# Editing a nanobody against an HSF-type DNA-binding domain

The target is an HSF-type DNA-binding domain-containing protein from rosids.

Target sequence: MAQRSVPAPFLRKTYQLVDDPITDEVISWNENGTSFVVWKTADFAKDLLPTYFKHNNFSSFIRQLNTYVSDH

Starting nanobody, numbered sequentially along the chain: QVQLVETGGGLVQAGGSLRLSCAASGRTDSILAMAWFRQAPGTEREFVALIRIGGRAYYADSVKGRFVISRDNDKNMAYLQMNSLKSEDTAIYYCGAQVITGVDGNVITVEPYYWGQGTQVTVSS

Predicted complex (target, then binder):
């Protein structure tokens, strides 16, 4: 019996933050949409990580992002 | 490791409509966006539309107002509804899956990395 695949909750929350114009000063897309940047890493860790991910550690957020990097 | 299969291409008269489908399988939990690109003979592949996992959609100027991209989260499907078709829309349409390709400090790179085989759309006058 096949199970449905859905985007990981971590990626959904991350994209929600990146796309939200309220958070643009802290985290947002670059001009052409080929990358997103955490412009203010201390503010991101202090204010946004606790709310969306229940922690305040930027390195842990980056480590989790790395688990989704495409392997070659 | 994501596989993409496009369906729905065909021959259609100018002014008509066609709906393309793209089915994703494999490690679909890593997909950040699904996109459509197209390529006419003798040209480079060009961007048509993209939909991110949050539902936000982006369009090339040449198709804005005529094409609508959508997704079905339950089925890992993306769709391209093409209306008011013109002869210049004739091309092979490719589905792409955007994934994270790099993390460098505070910069996270995302690119279309996986592609389908393409589906031909031909618009006759």
């Amino acid at each position: 019996m096949a199970q449905r695949s859905v985007p990981a909750p971590f990626l959904r929350k991350t994209y929600q933050l990146v796309d939200d114009p309220i958070t643009d000063e802290v985290i947002s897309w670059n001009e052409n949409g080929t990358s997103f940047v955490v412009w203010k890493t201390a503010d991101f860790a202090k204010d946004l990580l606790p709310t969306y991910f229940k922690h305040n550690n930027f390195s842990s957020f980056i480590r989790q992002l790395n688990t989704y990097v495409s392997d070659h | 490791q994501v596989q993409l299969v496009e369906t729905g291409g065909g021959l259609v008269q100018a002014g008509g409509s066609l709906r393309l489908s793209c089915a994703a399988s494999g490690r679909t939990d890593s997909i950040l966006a699904m996109a459509w690109f197209r390529q006419a003979p003798g040209t480079e592949r060009e961007f048509v539309a993209l939909i991110r996992i949050g539902g936000r959609a982006y369009y090339a100027d040449s198709v804005k107002g005529r094409f609508v991209i959508s997704r079905d989260n339950d089925k890992n499907m993306a769709y391209l509804q093409m209306n008011s078709l013109k002869s210049e829309d004739t091309a092979i349409y490719y589905c792409g899956a955007q994934v994270i390709t790099g993390v460098d400090g505070n910069v996270i790179t995302v690119e279309p990395y996986y592609w389908g085989q393409g589906t031909q759309v031909t618009v006759s006058s």

All structures and outcomes here are computed, with each edit's effect inferred from a model's assessment of the interface rather than measured.

## Variant 1

Is it true that Ile53→Val/Val107→Thr would leave binding unaffected? Yes, predicted binding is essentially unaffected, so the starting design remains the running best. In CDR2, the shorter Val53 loses target Leu11 but still rests against Pro7, Arg12 and Tyr15. In CDR3, Thr107 meets target Val37 as the similarly shaped valine did.

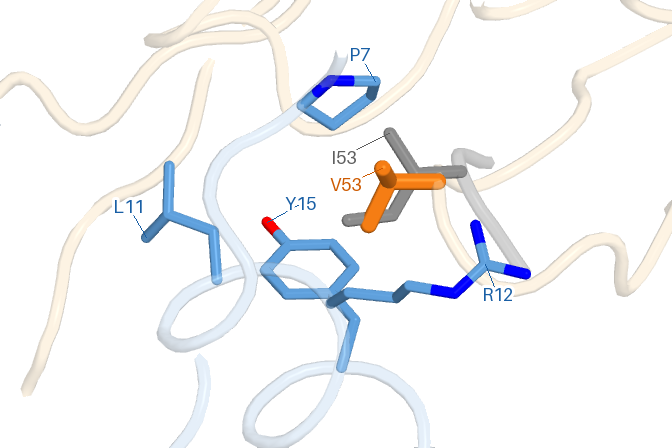
Ile53→Val beside target Pro7, Leu11, Arg12 and Tyr15, with the old side chain gray, the new one orange and target residues blue. Dashes in these pictures mark polar contacts in a single prediction; a bond that most other predictions lack is treated as absent in the text.

## Variant 2

After Ile108→Asp, does the binder attach better than before? No, it is predicted to attach far less well. Ile108 in CDR3 pairs its backbone with target Phe36 and nestles against Phe36 and Leu65. With aspartate, the model cannot place the binder reliably, plausibly because burying a charge on this hydrophobic patch is costly.

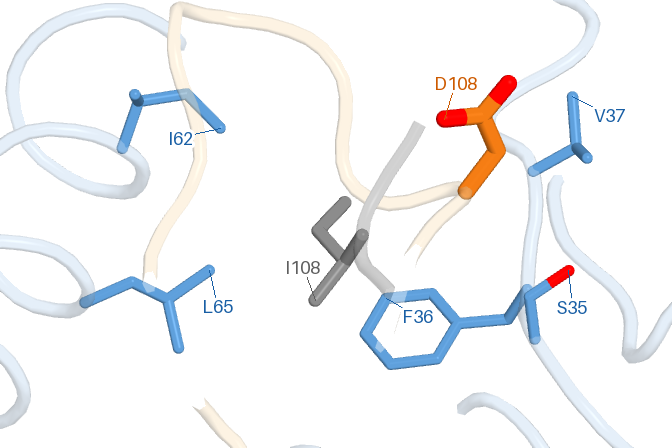
Ile108→Asp near target Phe36, Ile62 and Leu65.

## Variant 3

Does Ala33→Asp/Ile53→Val increase binding, decrease it or leave it unchanged? Predicted binding increases, and this becomes the running best. Ala33 in CDR1 has no steady contact, whereas Asp33 touches target Tyr15 and hydrogen-bonds to it. Val53 again gives up target Leu11. Since Val53 was part of a neutral pair earlier, aspartate is the likelier contributor, though it is not tested alone.

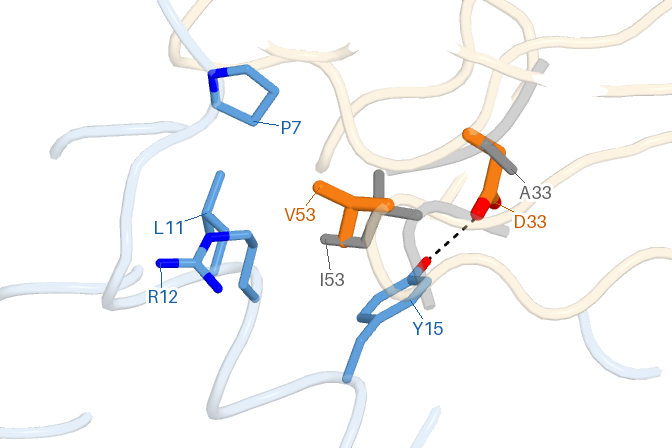
Ala33→Asp and Ile53→Val with target Pro7, Leu11, Arg12 and Tyr15.

## Variant 4

True or false: compared with the running best, Ile31→Ser/Ile108→Leu changes binding very little? False; predicted binding deteriorates sharply, and no reliable complex emerges. Ile31 in CDR1 only grazes target Pro7, while Ile108 anchors CDR3 on target Phe36 and Leu65. Leucine is also hydrophobic, so its different branching may matter, but serine could instead be unsettling CDR1.

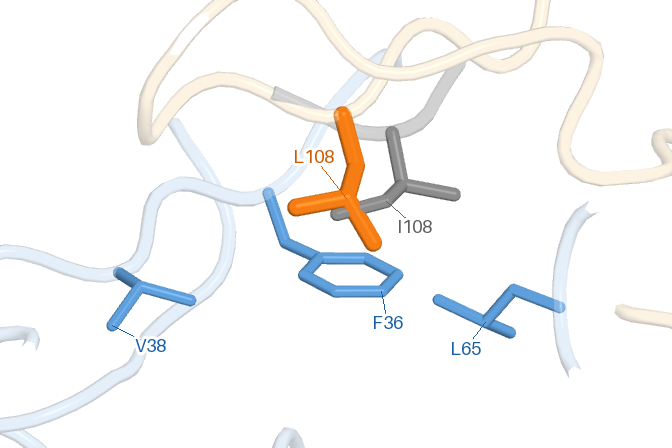
Ile108→Leu near target Phe36, Val38 and Leu65.

## Variant 5

Does Ile100→Leu leave binding unchanged? No, predicted binding goes down. In CDR3, Leu100 keeps isoleucine's contact with target Val69 and backbone bond to Ser70, and also reaches Leu65 and Tyr68. However, binder Asp33 loses target Tyr15, and binder Arg52 loses its salt bridge to target Asp19. In this setting, the extra packing seems to cost polar contacts elsewhere.

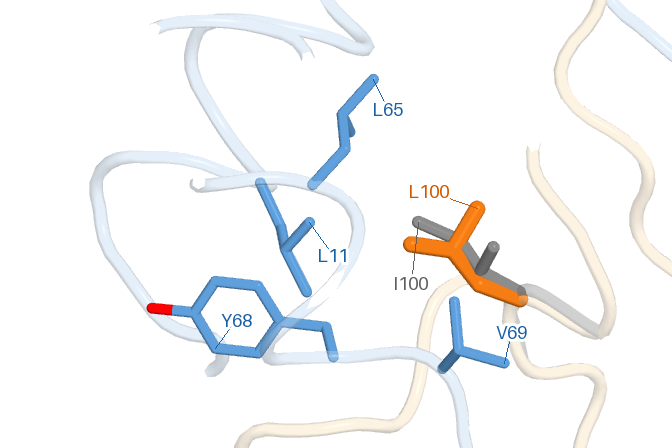
Ile100→Leu among target Leu11, Leu65, Tyr68 and Val69.

## Variant 6

Is it true that Ile100→Leu/Val107→Thr would leave binding unaffected? No, binding is predicted to drop. Leu100 again extends to target Leu65 and Tyr68, Thr107 stays on target Val37, and binder Tyr113 leaves target Ser70. The result resembles that of leucine alone, suggesting threonine makes little difference.

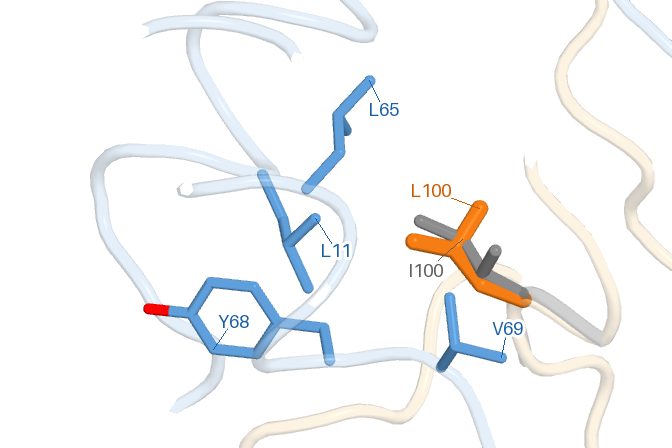
Ile100→Leu with target Leu11, Leu65, Tyr68 and Val69.

## Variant 7

Does the binder attach better after Ile100→Leu/Val110→Leu? No, modelled attachment is much poorer, with no dependable placement. Val110 in CDR3 lies against target Trp29 and Phe36 and pairs its backbone with Thr34. The fall exceeds that from Leu100 alone, so the two leucines may be hard to accommodate together in this design.

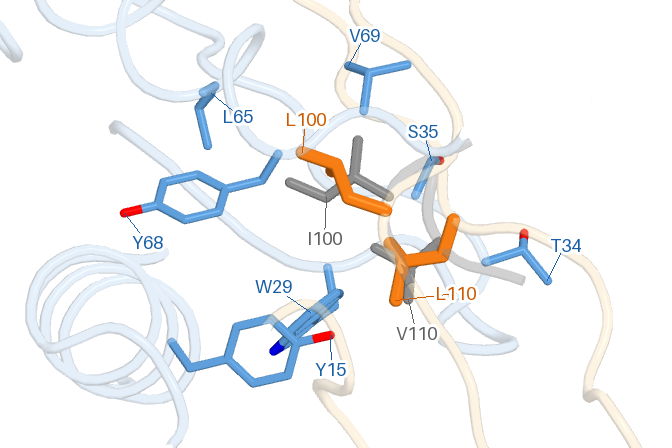
Ile100→Leu and Val110→Leu near target Trp29, Thr34, Leu65, Tyr68 and Val69.

## Variant 8

How would you classify binding after Gln98→Arg: increased, decreased or unchanged? Increased, the model predicts, making this the running best. Gln98 in CDR3 has no lasting contact, but arginine hydrogen-bonds to the backbone of target Gly33. Its long, positive side chain probably suits the exposed carbonyls of this loop. Binder Glu111 also gains target Thr34, while binder Tyr113 loses target Ser70.

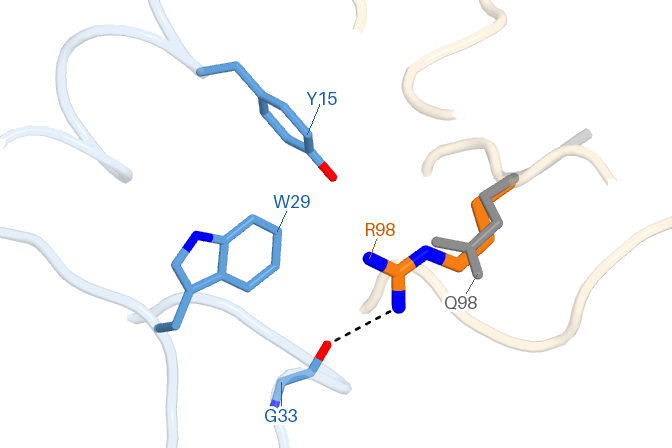
Gln98→Arg near target Tyr15, Trp29 and Gly33.

## Variant 9

True or false: Leu32→Tyr/Asn106→Gly changes binding very little? False; computed binding deteriorates greatly. In CDR1, Tyr32 keeps target Tyr15, loses Leu11 and hydrogen-bonds to Asp19 and Trp29. Its bulk may displace CDR2, since binder Arg52 loses target Tyr15 and Trp29, and binder Val53 loses target Arg12. In CDR3, Gly106 keeps the backbone pairing with target Val38 but lacks asparagine's additional bond and packing. Either edit could be responsible.

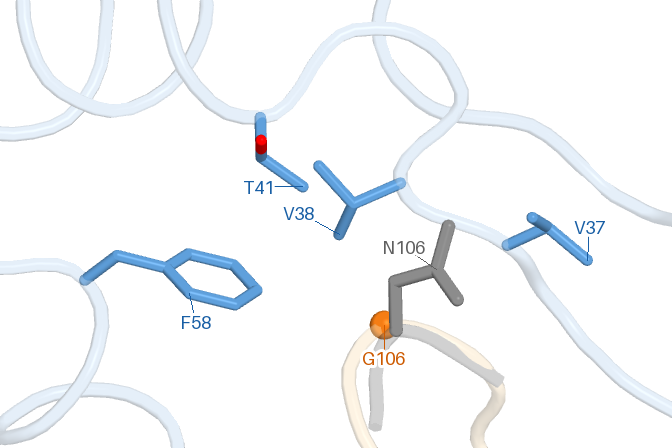
Asn106→Gly near target Val37, Val38, Thr41 and Phe58.

## Variant 10

Does Ser30→Leu/Asp104→Ser leave binding unchanged? No, predicted binding goes far down. Ser30 in CDR1 merely brushes target Leu11 and Tyr68, whereas leucine settles against Tyr68 and His72. Neither residue at 104 in CDR3 holds a target contact. Among other losses, binder Ile100 drops its backbone bond to target Ser70. The edited residues' own contacts do not explain the decline.

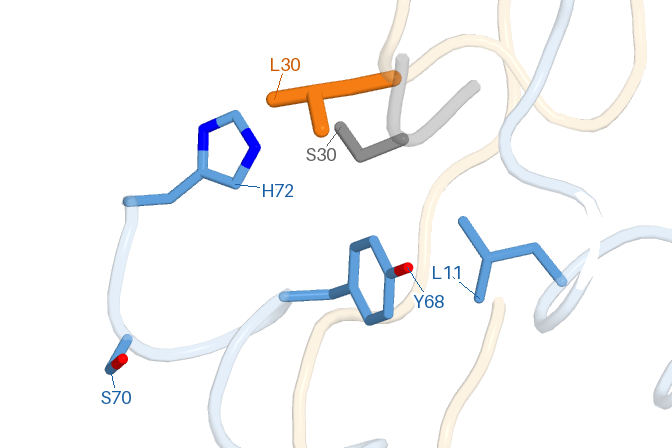
Ser30→Leu near target Leu11, Tyr68, Ser70 and His72.

## Variant 11

Is it true that Leu32→Ala/Thr101→Ala would leave binding unaffected? No, binding is expected to rise, and both edits join the running best. Ala32 keeps target Tyr15 and trades Leu11 for Trp29, while position 101 in CDR3 remains peripheral, near target Val69.

The binder shifts, perhaps because smaller side chains let it settle differently. Its Asp29 exchanges a backbone bond to target Ala8 for a salt bridge to Arg12, and its Arg27 bonds to target Tyr68's backbone. Its Arg52 loses target Tyr15 and the Asp19 salt bridge.

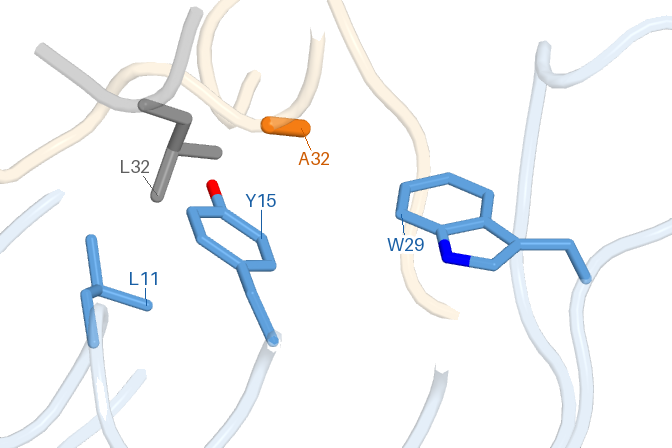
Leu32→Ala beside target Leu11, Tyr15 and Trp29.

## Variant 12

Would the binder attach better with Ile31→Val/Arg52→Lys? No, it attaches less well in the prediction. Val31 skims target Tyr15 as isoleucine does, and Lys52 in CDR2 keeps arginine's packing against target Asp19 and Trp29. Binder Arg98 loses its packing on target Gly33, but the contacts offer little explanation and single out neither edit.

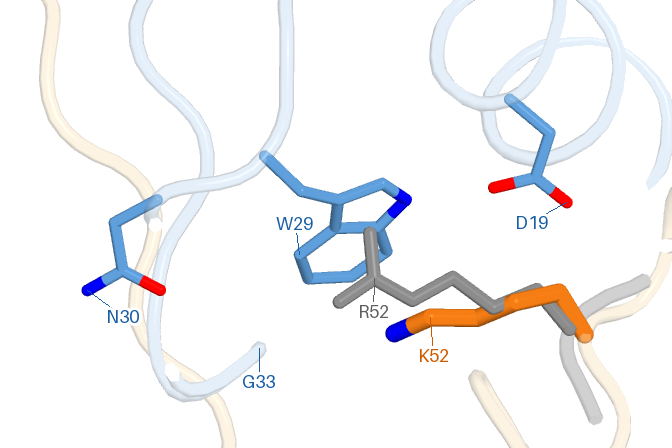
Arg52→Lys near target Asp19, Trp29, Asn30 and Gly33.

## Variant 13

Is binding increased, decreased or unchanged by Val110→Leu? It is about unchanged in the model, and valine stays. Leucine preserves the packing against target Trp29 and Thr34 and the backbone pairing with Thr34. Binder Arg56 loses its salt bridge to target Asp24, and binder Ile100 loses target Leu11, without evident cost. Either hydrophobic side chain appears acceptable in this setting.

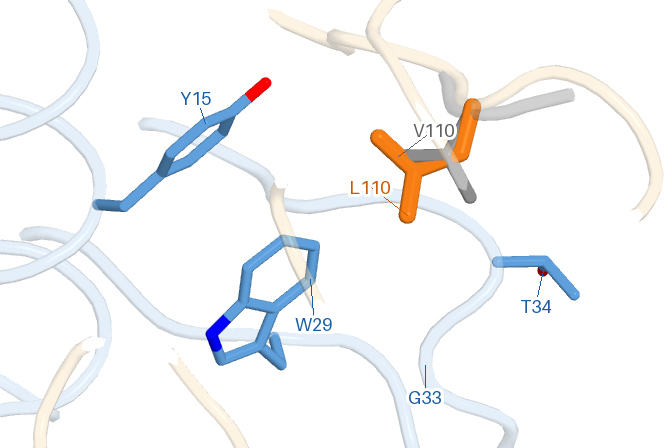
Val110→Leu near target Tyr15, Trp29, Gly33 and Thr34.

## Variant 14

True or false: Ser30→Leu/Ile100→Leu changes binding very little? False; predicted binding improves, giving a new running best. Leu30 retains serine's backbone hydrogen bond to target Tyr15 and adds packing against Tyr68. Leu100 keeps target Leu11, Tyr68 and Val69 but releases Leu65. Binder Arg27 and Asp29 lose the bonds gained in variant 11.

Both edits appeared in losing variants before. The shifted binder, or their pairing around target Tyr68, may explain why they suit the site now.

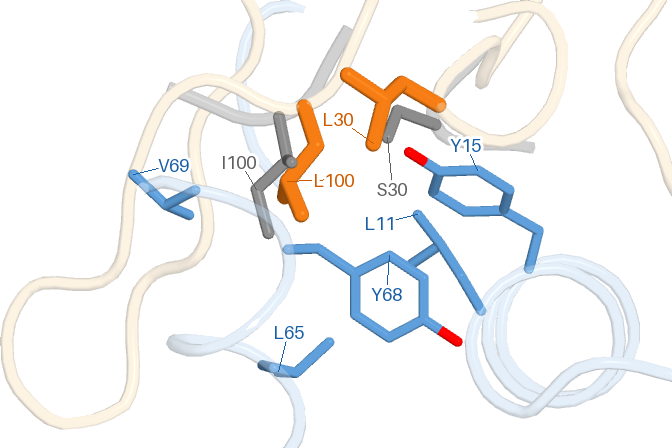
Ser30→Leu and Ile100→Leu with target Leu11, Tyr15, Leu65, Tyr68 and Val69.

## Variant 15

Does Leu100→Tyr/Ala101→Val leave binding unchanged? No, predicted binding falls steeply. Tyr100 keeps target Leu11 and Tyr68, reaches Leu65 and bonds to its backbone, but loses Val69. Val101 also loses alanine's light touch on Val69, and binder Val103 leaves target Asn66. The added bulk may lift this stretch of CDR3 from the target's helix, though neither edit is isolated.

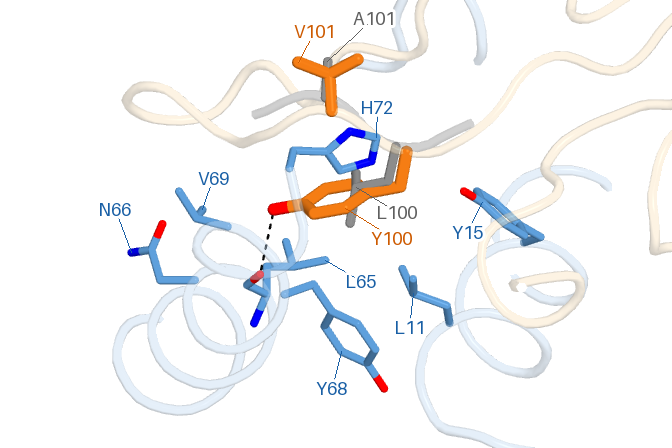
Leu100→Tyr and Ala101→Val near target Leu11, Leu65, Asn66, Tyr68 and Val69.

## Variant 16

Is it true that Asp29→Lys would leave binding unaffected? No, modelled binding drops. Asp29 in CDR1 now has only glancing contact with target Leu11, Tyr15 and Tyr68. Lysine lies against target His72, which binder Arg27 and Leu30 also pick up. These gains do not explain the drop, but a positive charge may be unwelcome near target Arg12, aspartate's earlier partner.

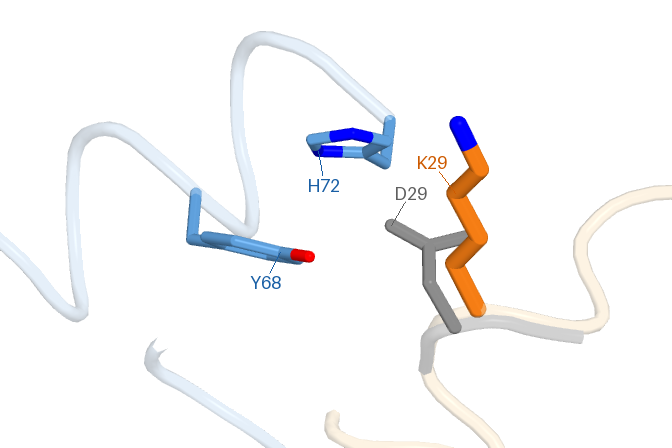
Asp29→Lys near target Tyr68 and His72.

## Variant 17

After Ile31→Tyr/Leu100→Ile, does the binder attach better? No, it is predicted to attach much less well. Tyr31 still only brushes target Tyr15. Ile100 keeps target Val69 but exchanges Leu11 and Tyr68 for Tyr15. Binder Leu30 moves from target Tyr68 onto Leu11, Arg12 and Tyr15, losing its backbone bond, and binder Arg98 loses its bond to target Asn32. Either edit might drive this rearrangement.

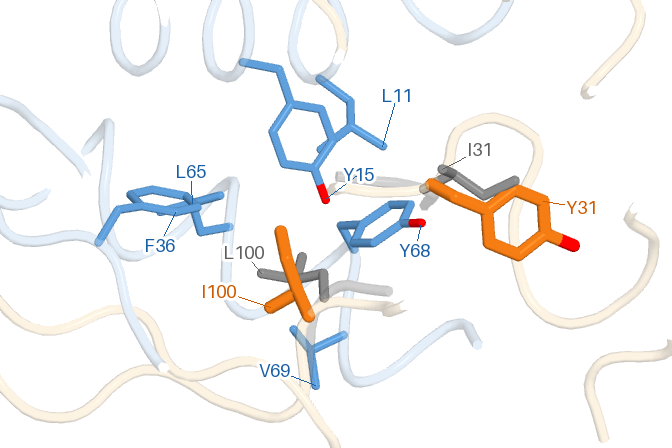
Ile31→Tyr and Leu100→Ile near target Leu11, Tyr15, Tyr68 and Val69.

## The resulting design

The overall best is variant 14, carrying Ser30→Leu/Leu32→Ala/Ala33→Asp/Ile53→Val/Gln98→Arg/Ile100→Leu/Thr101→Ala. It is predicted to bind far better than the start, and its interface is modelled with confidence.

Final sequence: QVQLVETGGGLVQAGGSLRLSCAASGRTDLIADMAWFRQAPGTEREFVALIRVGGRAYYADSVKGRFVISRDNDKNMAYLQMNSLKSEDTAIYYCGARVLAGVDGNVITVEPYYWGQGTQVTVSS

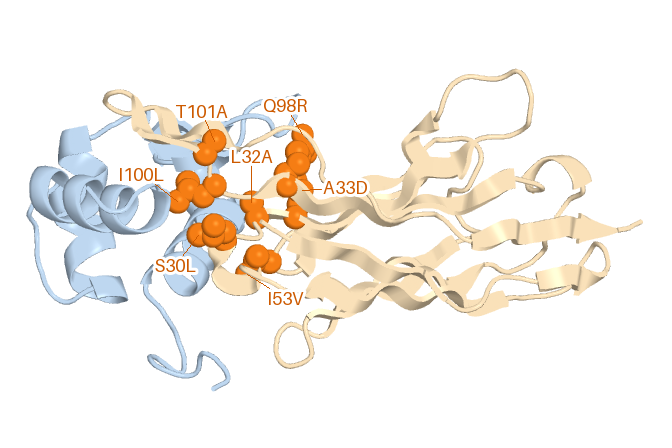
The final complex, with the target pale blue, the binder pale orange and side chains that differ from the start as orange spheres.

## What this target wants

The predictions favor a CDR3 whose backbone at 106, 108 and 110 pairs with target Val38, Phe36 and Thr34. They favor isoleucine at binder 108, against target Phe36 and Leu65, and arginine at 98, reaching the target's Asn32–Gly33 backbone. Binder 107 tolerates valine or threonine, and 110 valine or, in some settings, leucine.

On the target's helices, they favor medium-sized hydrophobic residues: binder Leu30 and Leu100 together around target Tyr68, with Val103 against target Ile62, Leu65 and Asn66. Those leucines succeed only as a pair, after small alanines arrive at binder 32 and 101. Binder Ala32 and Val53 cover target Tyr15, while Arg52 rests on target Asp19 and Trp29. Salt bridges join binder Arg56 to target Asp24 and framework Asp74 to target Arg12.

The predictions disfavor aspartate at binder 108 and lysine at 29. Tyrosine at 32 or 100, glycine at 106, lysine at 52, leucine at 108 and replacements of Ile31 also warrant caution, although each is seen only alongside another edit.